An isoleucine near the end of a helix, with leucine, methionine and several lysines nearby, marked the binding site on the target, a sulfhydryl oxidase from Chlorovirus. All structures and binding effects described here were predicted by computation, and none was measured experimentally.

Target sequence: MNSNKAPNFDPKIWGASMWLIFHMVALRFPVNPTISDKKRFETYYKSLPYVIPCDGCCIGFTKILEMTKFGAKDLKNRDALFSWTVKAHSLVNIKTGKEPRNEPEYWKKQYLSLANK

Starting sequence of the 67-residue minibinder: QLASEMSPEQKEAEFLAFAKEFYGVDYSSVEDFKNSKKAKHGLSDKIIEKSYETLAKLLAEDFDLDN

A model of the two together, with the target as the first chain:
């Protein structure tokens, strides 16, 4: 491996955990977000193509952001942002030959059930 | 023009253009796309139909936002 090149880590190691974080971060987005809330969460997801630990995955996430036209409509409220993360995950699954599961209400219920009571 | 006003031929053309950009492959038809996915990934017909429906819904939503 070229020592001057940043290492790639196999998505089988980290991919499921990364998607858990993306989904749960969206569930921490406020129901009634301020402009500042929208900016911070928008910046988080738009920065991901620069930090995902796999070059091909960064290119893929850039394409997902473009294809879904990620922006203001997805930052309108918590449900919009969470639904976008479920759609993004489904598009990655379609691209990689996995079953898409674009069922945001079902997944919201599942993830919220993991929250501390 | 809303996506609901598109002819089947227009919808297929939009899908094939999207699939070319997304997969880099010039599919000749939606059926060609489905057959290719079955061959490449070994997916069941149910999952292939679900994949097509998911992409088609995304395209319809994006088209309505642009128009």
């Amino acid at each position: 491996m070229n020592s001057n090149k940043a290492p790639n880590f196999d998505p089988k190691i980290w991919g499921a955990s990364m998607w858990l974080i993306f989904h749960m971060v969206a569930l921490r987005f406020p129901v009634n977000p301020t402009i500042s809330d929208k900016k911070r969460f928008e910046t988080y997801y738009k920065s991901l193509p620069y930090v995902i630990p796999c070059d091909g995955c960064c290119i893929g996430f850039t394409k997902i952001l473009e294809m879904t036209k990620f922006g203001a409509k997805d930052l309108k409220n918590r449900d919009a942002l969470f639904s976008w993360t479920v759609k993004a995950h489904s598009l990655v699954n379609i691209k990689t030959g996995k079953e898409p599961r674009n069922e945001p209400e079902y997944w919201k219920k599942q993830y919220l059930s993991l929250a501390n009571k | 023009q809303l996506a609901s006003e598109m002819s089947p031929e227009q919808k297929e053309a939009e899908f094939l253009a999207f699939a070319k950009e997304f997969y880099g492959v010039d599919y000749s038809s939606v059926e060609d796309f489905k057959n290719s996915k079955k061959a490449k990934h070994g997916l069941s017909d149910k999952i292939i139909e679900k994949s097509y429906e998911t992409l088609a819904k995304l395209l319809a939503e994006d088209f309505d936002l642009d128009n």

In the starting model, that isoleucine, target Ile94, lay against Ser51, Thr54 and Leu55 of the binder's third helix. The binder's first helix met target Ile64, Met67 and Lys95, and its second helix reached target Ile94 and Gly97. Each design below carried one binder edit and was compared with the parent sequence, meaning the best sequence up to that point.

Predicted binding improved greatly after Phe22 to Leu, in the first helix. Phenylalanine had rested on target Ile64, Met67 and Lys95, whereas leucine kept Ile64 and Met67 and exchanged Lys95 for Lys63 and Leu91. Binder Tyr23 gained a hydrogen bond to the backbone of target Leu91, and binder Glu21 formed a salt bridge with target Lys63, although it also approached the like-charged Glu66. The smaller side chain probably let the helix settle more favorably. This design became the parent sequence.

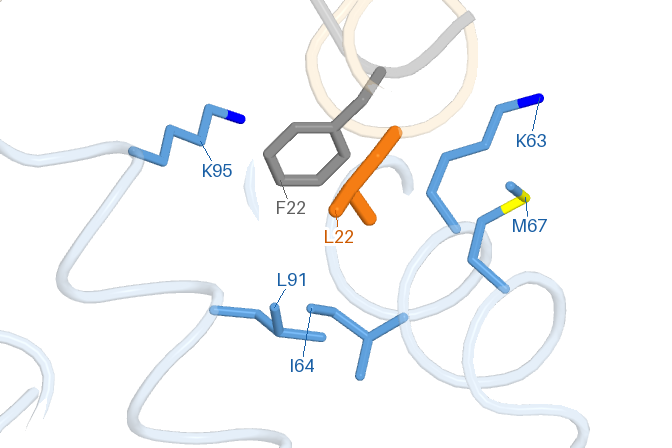
Phe22 to Leu beside target Lys63, Ile64, Met67, Leu91 and Lys95, with the old side chain in gray, the new one in orange and target residues in blue. The close-ups each come from a single predicted structure, whose polar contacts are dashed; the text follows the consensus of the predictions, so the two can differ.

The computed verdict on Leu58 to Gln, in the third helix, was much worse. Leucine had lain against target Lys87 and Leu91, and with glutamine the binder could not be placed reliably. A polar amide may be a poor partner for a leucine and the hydrocarbon stem of a lysine. The edit was dropped.

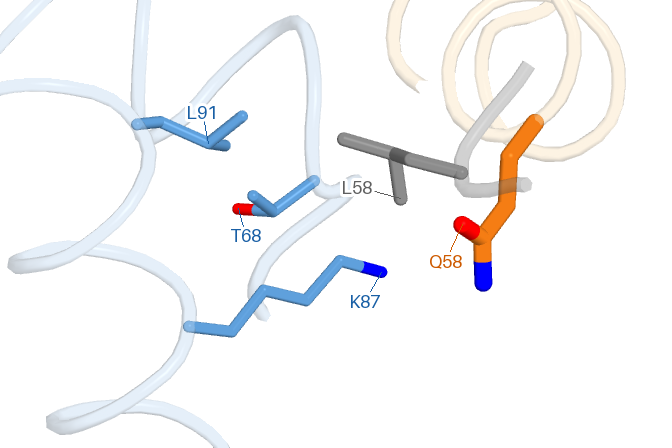
Leu58 to Gln, with target Thr68, Lys87 and Leu91.

In the Ile47 to Tyr design, the modelled interaction was greatly weakened. Both side chains touched target Glu99 from the third helix, but nearby binder Lys50 lost its salt bridge to Glu99 and its packing against target Pro100. The bulky ring may have disturbed the lysine's fit along this target loop. Ile47 was retained.

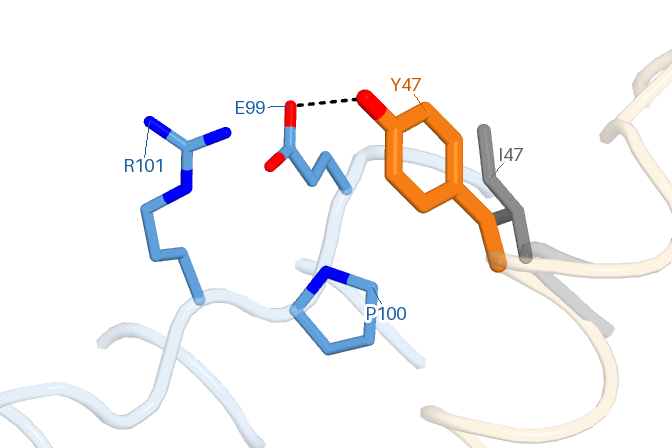
Ile47 to Tyr, with target Glu99, Pro100 and Arg101.

With Asp62 to Ile, late in the third helix, the binder was predicted to hold the target far more loosely. Aspartate had only grazed target Met67 and Lys69, yet the isoleucine design had no dependable binding geometry. Such faint contacts did not explain so large a loss, and the parent sequence stood.

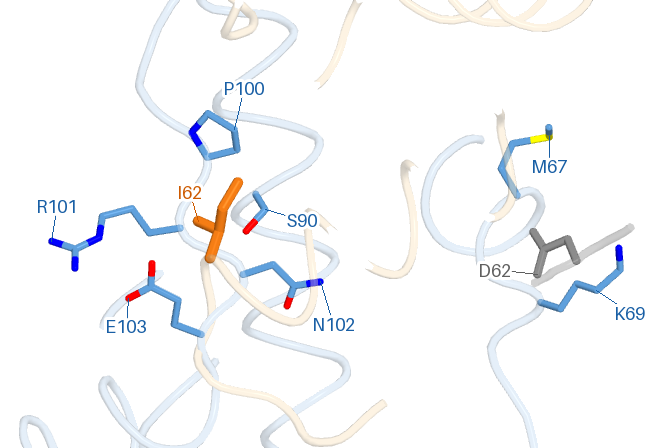
Asp62 to Ile, superimposed on the parent's pose, with target residues including Met67, Lys69, Ser90 and Pro100.

When Asp66 to Glu was introduced near the binder's C terminus, predicted binding held steady. Glutamate kept the salt bridge to target Lys69 and added packing against it. Either acid could apparently reach this flexible lysine, and the edit was not carried forward.

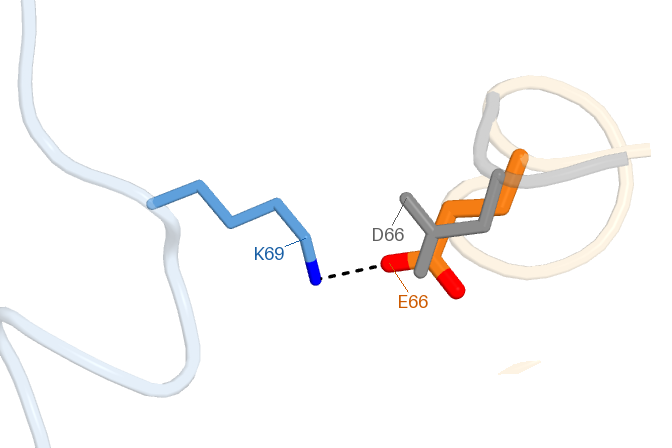
Asp66 to Glu, with target Lys69.

Modelled binding deteriorated after Leu43 to Gln, in the loop preceding the third helix. Glutamine preserved leucine's contact with target Gly97 and added a hydrogen bond to its backbone. Elsewhere, binder Lys50 gained packing against target Glu99, while binder Tyr23 lost packing against target Leu91. The new hydrogen bond may not have repaid the cost of removing water from the amide. Leu43 stayed.

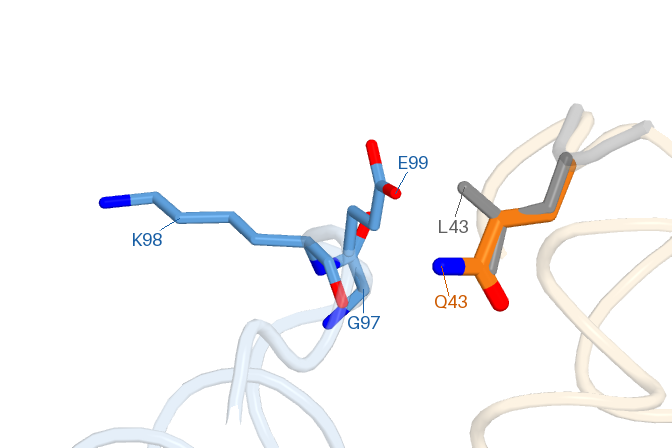
Leu43 to Gln, with target Gly97, Lys98 and Glu99.

For Tyr23 to Phe, in the first helix, the prediction was far worse. The ring still met target Ile94 and Lys95, but both the hydrogen bond to the backbone of target Leu91 and the packing against that residue disappeared. Binder Glu21 also lost its salt bridge, and binder Leu22 parted from target Lys63 and Ile64. This suggested that the tyrosine hydroxyl helped position the neighboring stretch of helix. The edit was discarded.

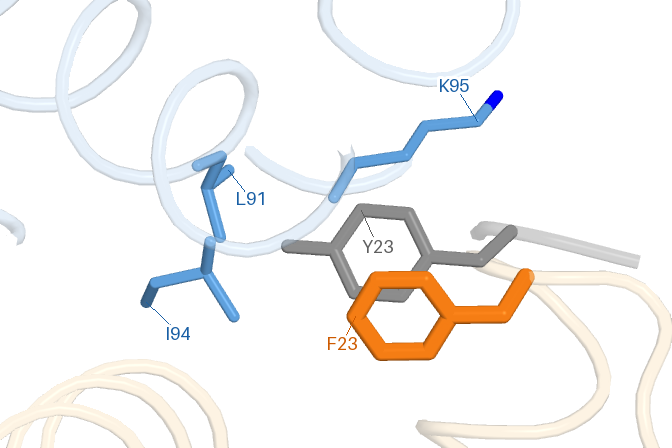
Tyr23 to Phe, with target Leu91, Ile94 and Lys95.

In the Lys50 to Leu design, the computed interaction was severely weakened. From the third helix, lysine had paired with target Glu99 and rested on Pro100, despite the like charge of target Arg101 nearby. Leucine gave no trustworthy arrangement of the complex, so the salt bridge plausibly outweighed that repulsion. Lys50 was kept.

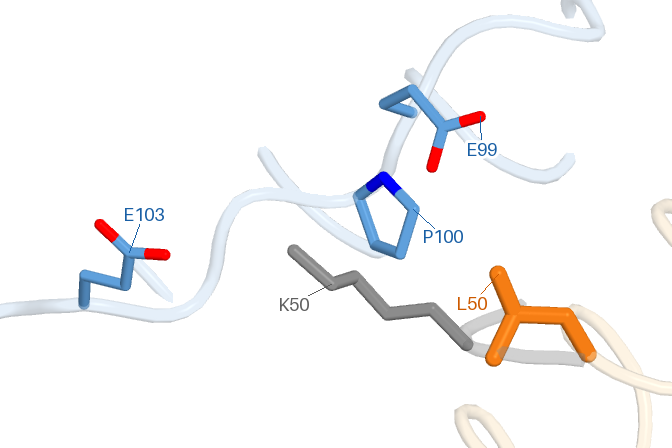
Lys50 to Leu, with target Glu99, Pro100 and Glu103.

Once Asp62 was changed to Trp, the binder was expected to bind much more loosely. Where aspartate had brushed target Met67 and Lys69, the large indole left the binder without a well-defined placement. Together with the isoleucine result, this hinted that bulky hydrophobic groups suited the position poorly. The parent sequence was unchanged.

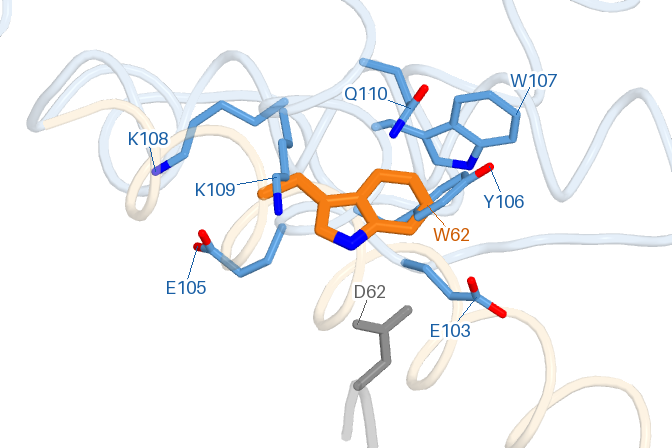
Asp62 to Trp, superimposed on the parent's pose, with target Glu103 and Glu105 through Gln110.

When Ile47 to Val was made in the parent sequence, computed binding stayed about level. Valine maintained the contact with target Glu99, and binder Lys50 gained packing against the same residue. Unlike tyrosine, a compact branched side chain seemed to leave the lysine enough room. The edit was not adopted.

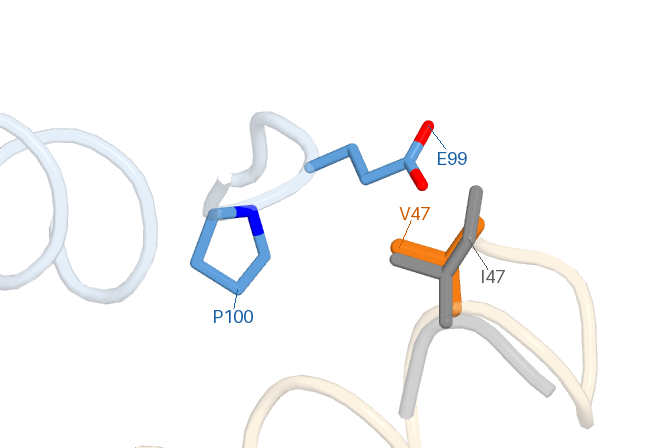
Ile47 to Val, with target Glu99 and Pro100.

Predicted binding improved after Leu58 to Ile. Isoleucine had the same target partners as leucine, Lys87 and Leu91, but other contacts along the helix shifted. Binder Lys50 gained packing against target Glu99 and binder Thr54 reached target Pro100, while binder Leu55 left target Ile94. Branching closer to the backbone may have adjusted the seating of the helix while preserving the nonpolar character that glutamine lacked. This design became the parent sequence.

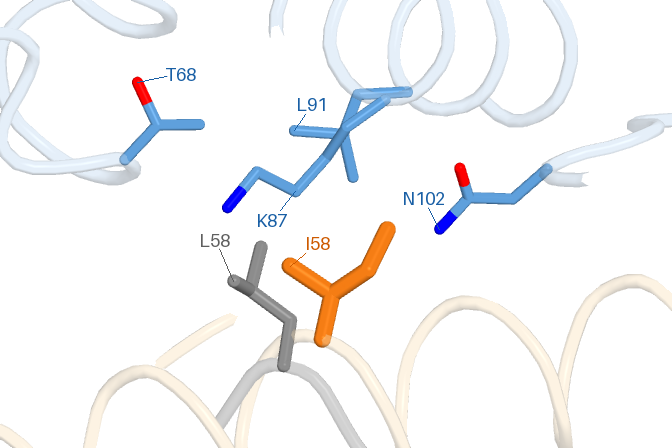
Leu58 to Ile, with target Thr68, Lys87, Leu91 and Asn102.

The modelled result of Leu22 to Phe, which restored the starting residue, was much worse. Phenylalanine touched target Lys63, Ile64, Met67 and Leu91, just as leucine had. However, the binder lost the Glu21 salt bridge, the packing of Tyr23 against target Leu91 and a hydrogen bond from Lys50 to the backbone of target Pro100. Contacts gained by binder Leu55 with target Ile94 and binder Asp62 with target Lys69 did not compensate. The ring again appeared to hinder its neighbors, and Leu22 remained.

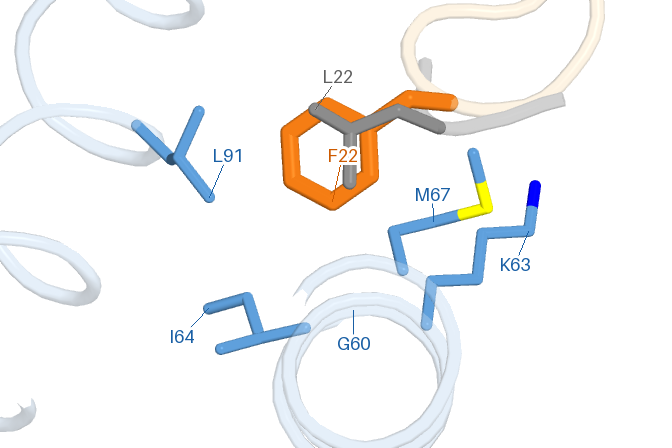
Leu22 to Phe, with target Gly60, Lys63, Ile64, Met67 and Leu91.

In the Thr54 to Ile design, the predicted interaction was sharply weakened. Threonine, midway along the third helix, had fitted against target Ile94 and Pro100, whereas isoleucine left the binding mode uncertain. Either the added bulk or the missing hydroxyl could have been responsible. The edit was set aside.

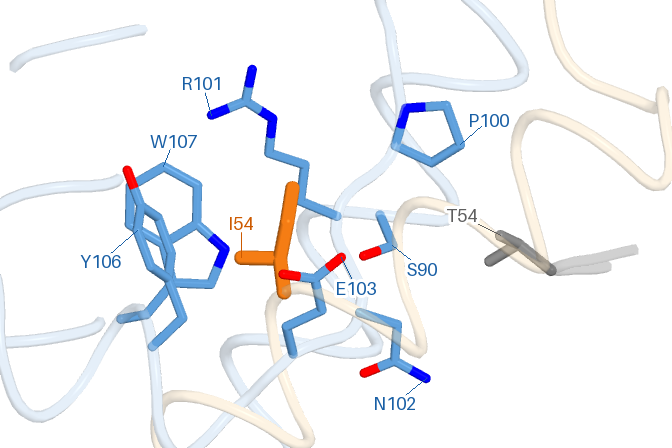
Thr54 to Ile, superimposed on the parent's pose, with target residues including Ser90 and Pro100 through Glu103.

With Asp62 to Lys, the binder was predicted to bind more tightly. Lysine packed against target Met67 and Lys69, which aspartate had scarcely reached. In addition, binder Glu61 formed a salt bridge with target Lys87, binder Leu65 met target Lys69, and binder Leu55 returned to target Ile94. Charge alone would argue against placing lysine beside lysine, but a long, flexible chain can pack through its stem and keep its tip in water, an option unavailable to isoleucine or tryptophan. That may explain the gain, and this design became the parent sequence.

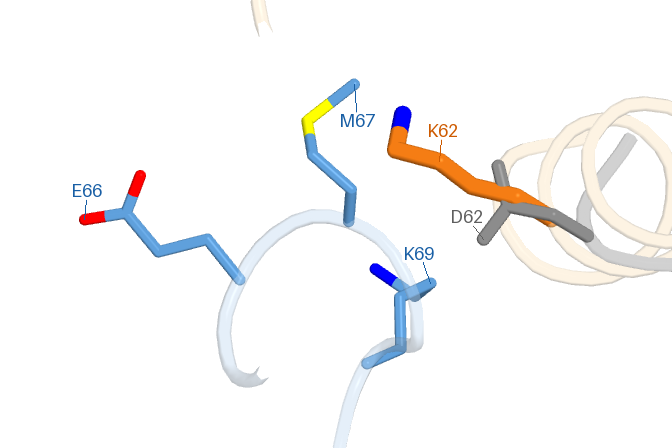
Asp62 to Lys, with target Glu66, Met67 and Lys69.

Computed binding remained comparable after His41 to Phe, in the second helix. Both rings lay against target Thr96 and Gly97, suggesting that the histidine nitrogens were dispensable for this contact. His41 was retained.

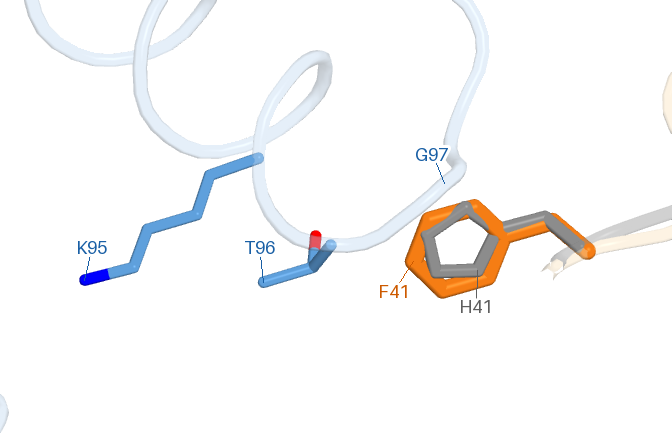
His41 to Phe, with target Lys95, Thr96 and Gly97.

His41 to Asn was, in short, predicted to be far worse. Histidine had covered target Thr96 and Gly97, but no convincing complex emerged with asparagine. Since phenylalanine was tolerated, the broad, flat face of a ring probably mattered more here than polarity. The edit was dropped.

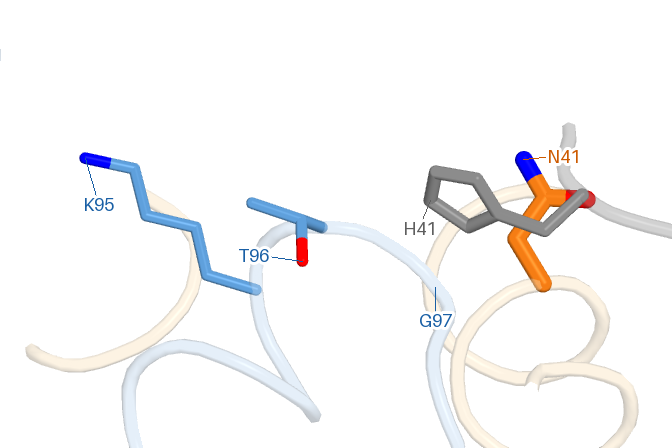
His41 to Asn, superimposed on the parent's pose, with target Lys95, Thr96 and Gly97.

In the Lys37 to Leu design, the modelled interaction was weakened. Lysine had extended from the second helix to touch target Ile94 and hydrogen-bond to its backbone, whereas leucine made no persistent contact. The binder's first helix also shifted: Glu21 lost its salt bridge, Leu22 exchanged target Lys63 and Ile64 for Lys95, and Tyr23 gained a hydrogen bond to the target's Ile94 backbone. Leucine presumably lacked both the reach and the donor group to serve as a tether. Lys37 stayed.

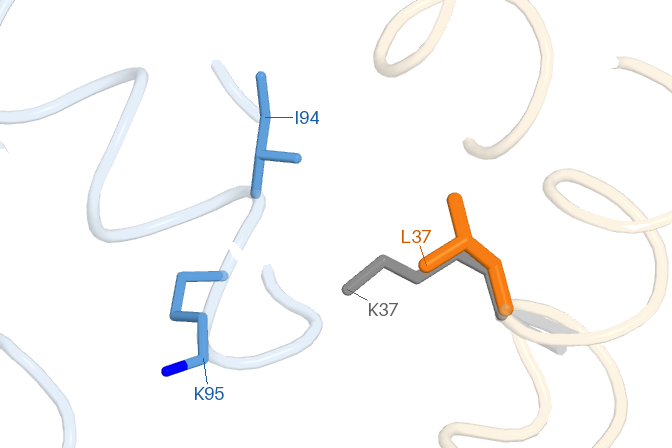
Lys37 to Leu, with target Ile94 and Lys95.

Once Lys62 was changed to Arg, the binder was expected to bind about as before. Arginine kept the packing against target Met67 and Lys69, although its charge came close to Lys69 and binder Asp66 lost packing against that residue. The result was consistent with a preference for a long chain with a charged tip. Lys62 was kept.

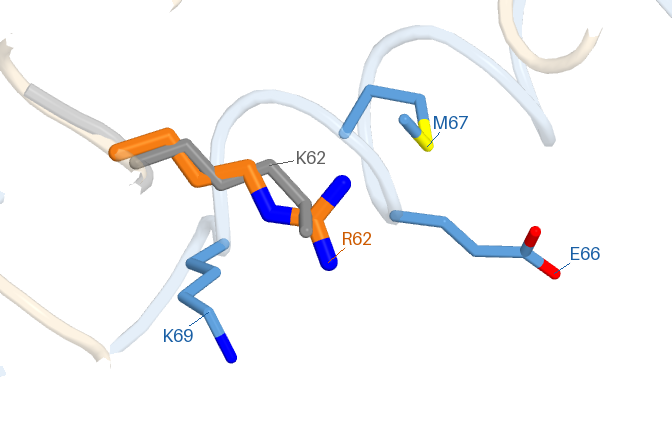
Lys62 to Arg, with target Glu66, Met67 and Lys69.

When Tyr23 to Leu was introduced, predicted binding declined steeply. Tyrosine had spanned target Leu91, Ile94 and Lys95 while hydrogen-bonding to the Leu91 backbone. Leucine, with neither ring nor hydroxyl, yielded no reliable bound orientation. As with phenylalanine, the missing hydrogen bond was a likely contributor, and Tyr23 was retained.

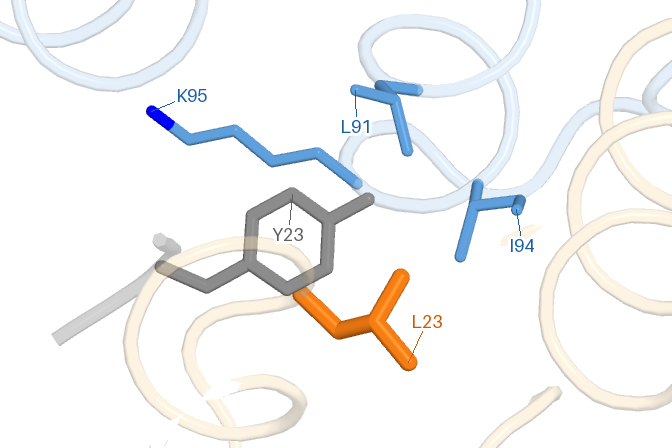
Tyr23 to Leu, superimposed on the parent's pose, with target Leu91, Ile94 and Lys95.

The best design overall combined Phe22 to Leu, Leu58 to Ile and Asp62 to Lys. It was predicted to bind far better than the starting sequence, and its interface was modelled with confidence.

Its sequence was: QLASEMSPEQKEAEFLAFAKELYGVDYSSVEDFKNSKKAKHGLSDKIIEKSYETLAKILAEKFDLDN

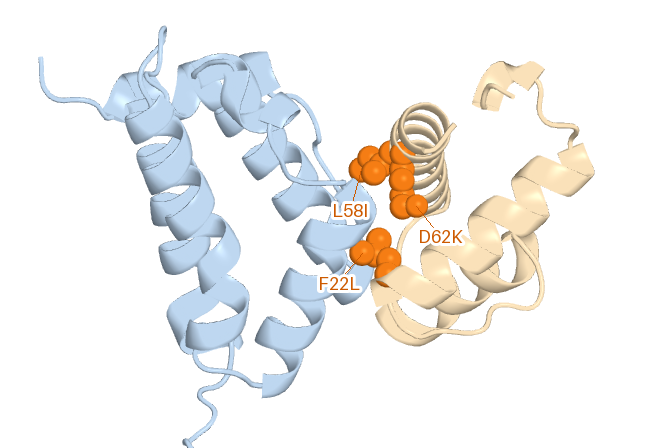
The whole final complex, with the target in pale blue, the binder in pale orange and the side chains of binder Leu22, Ile58 and Lys62 as orange spheres.

Taken together, the predictions favored a binder that covered target Ile64, Met67, Leu91 and Ile94 with closely fitted side chains and anchored itself to the target's backbone. Leucine was preferred at binder position 22, isoleucine at 58 and threonine at 54, with Tyr23 and Lys37 supplying the backbone hydrogen bonds. Along the target segment from Thr96 to Glu103, the models favored a ring at binder position 41, leucine at 43, a compact branched residue at 47 and lysine at 50 to meet the glutamates. Beside target Lys69, they favored lysine or arginine at binder position 62 and accepted either acid at 66. The predictions argued against aromatic bulk at binder positions 22 and 47, polar amides at 41, 43 and 58, and hydrophobic replacements for the polar or charged groups at 23, 37, 50, 54 and 62.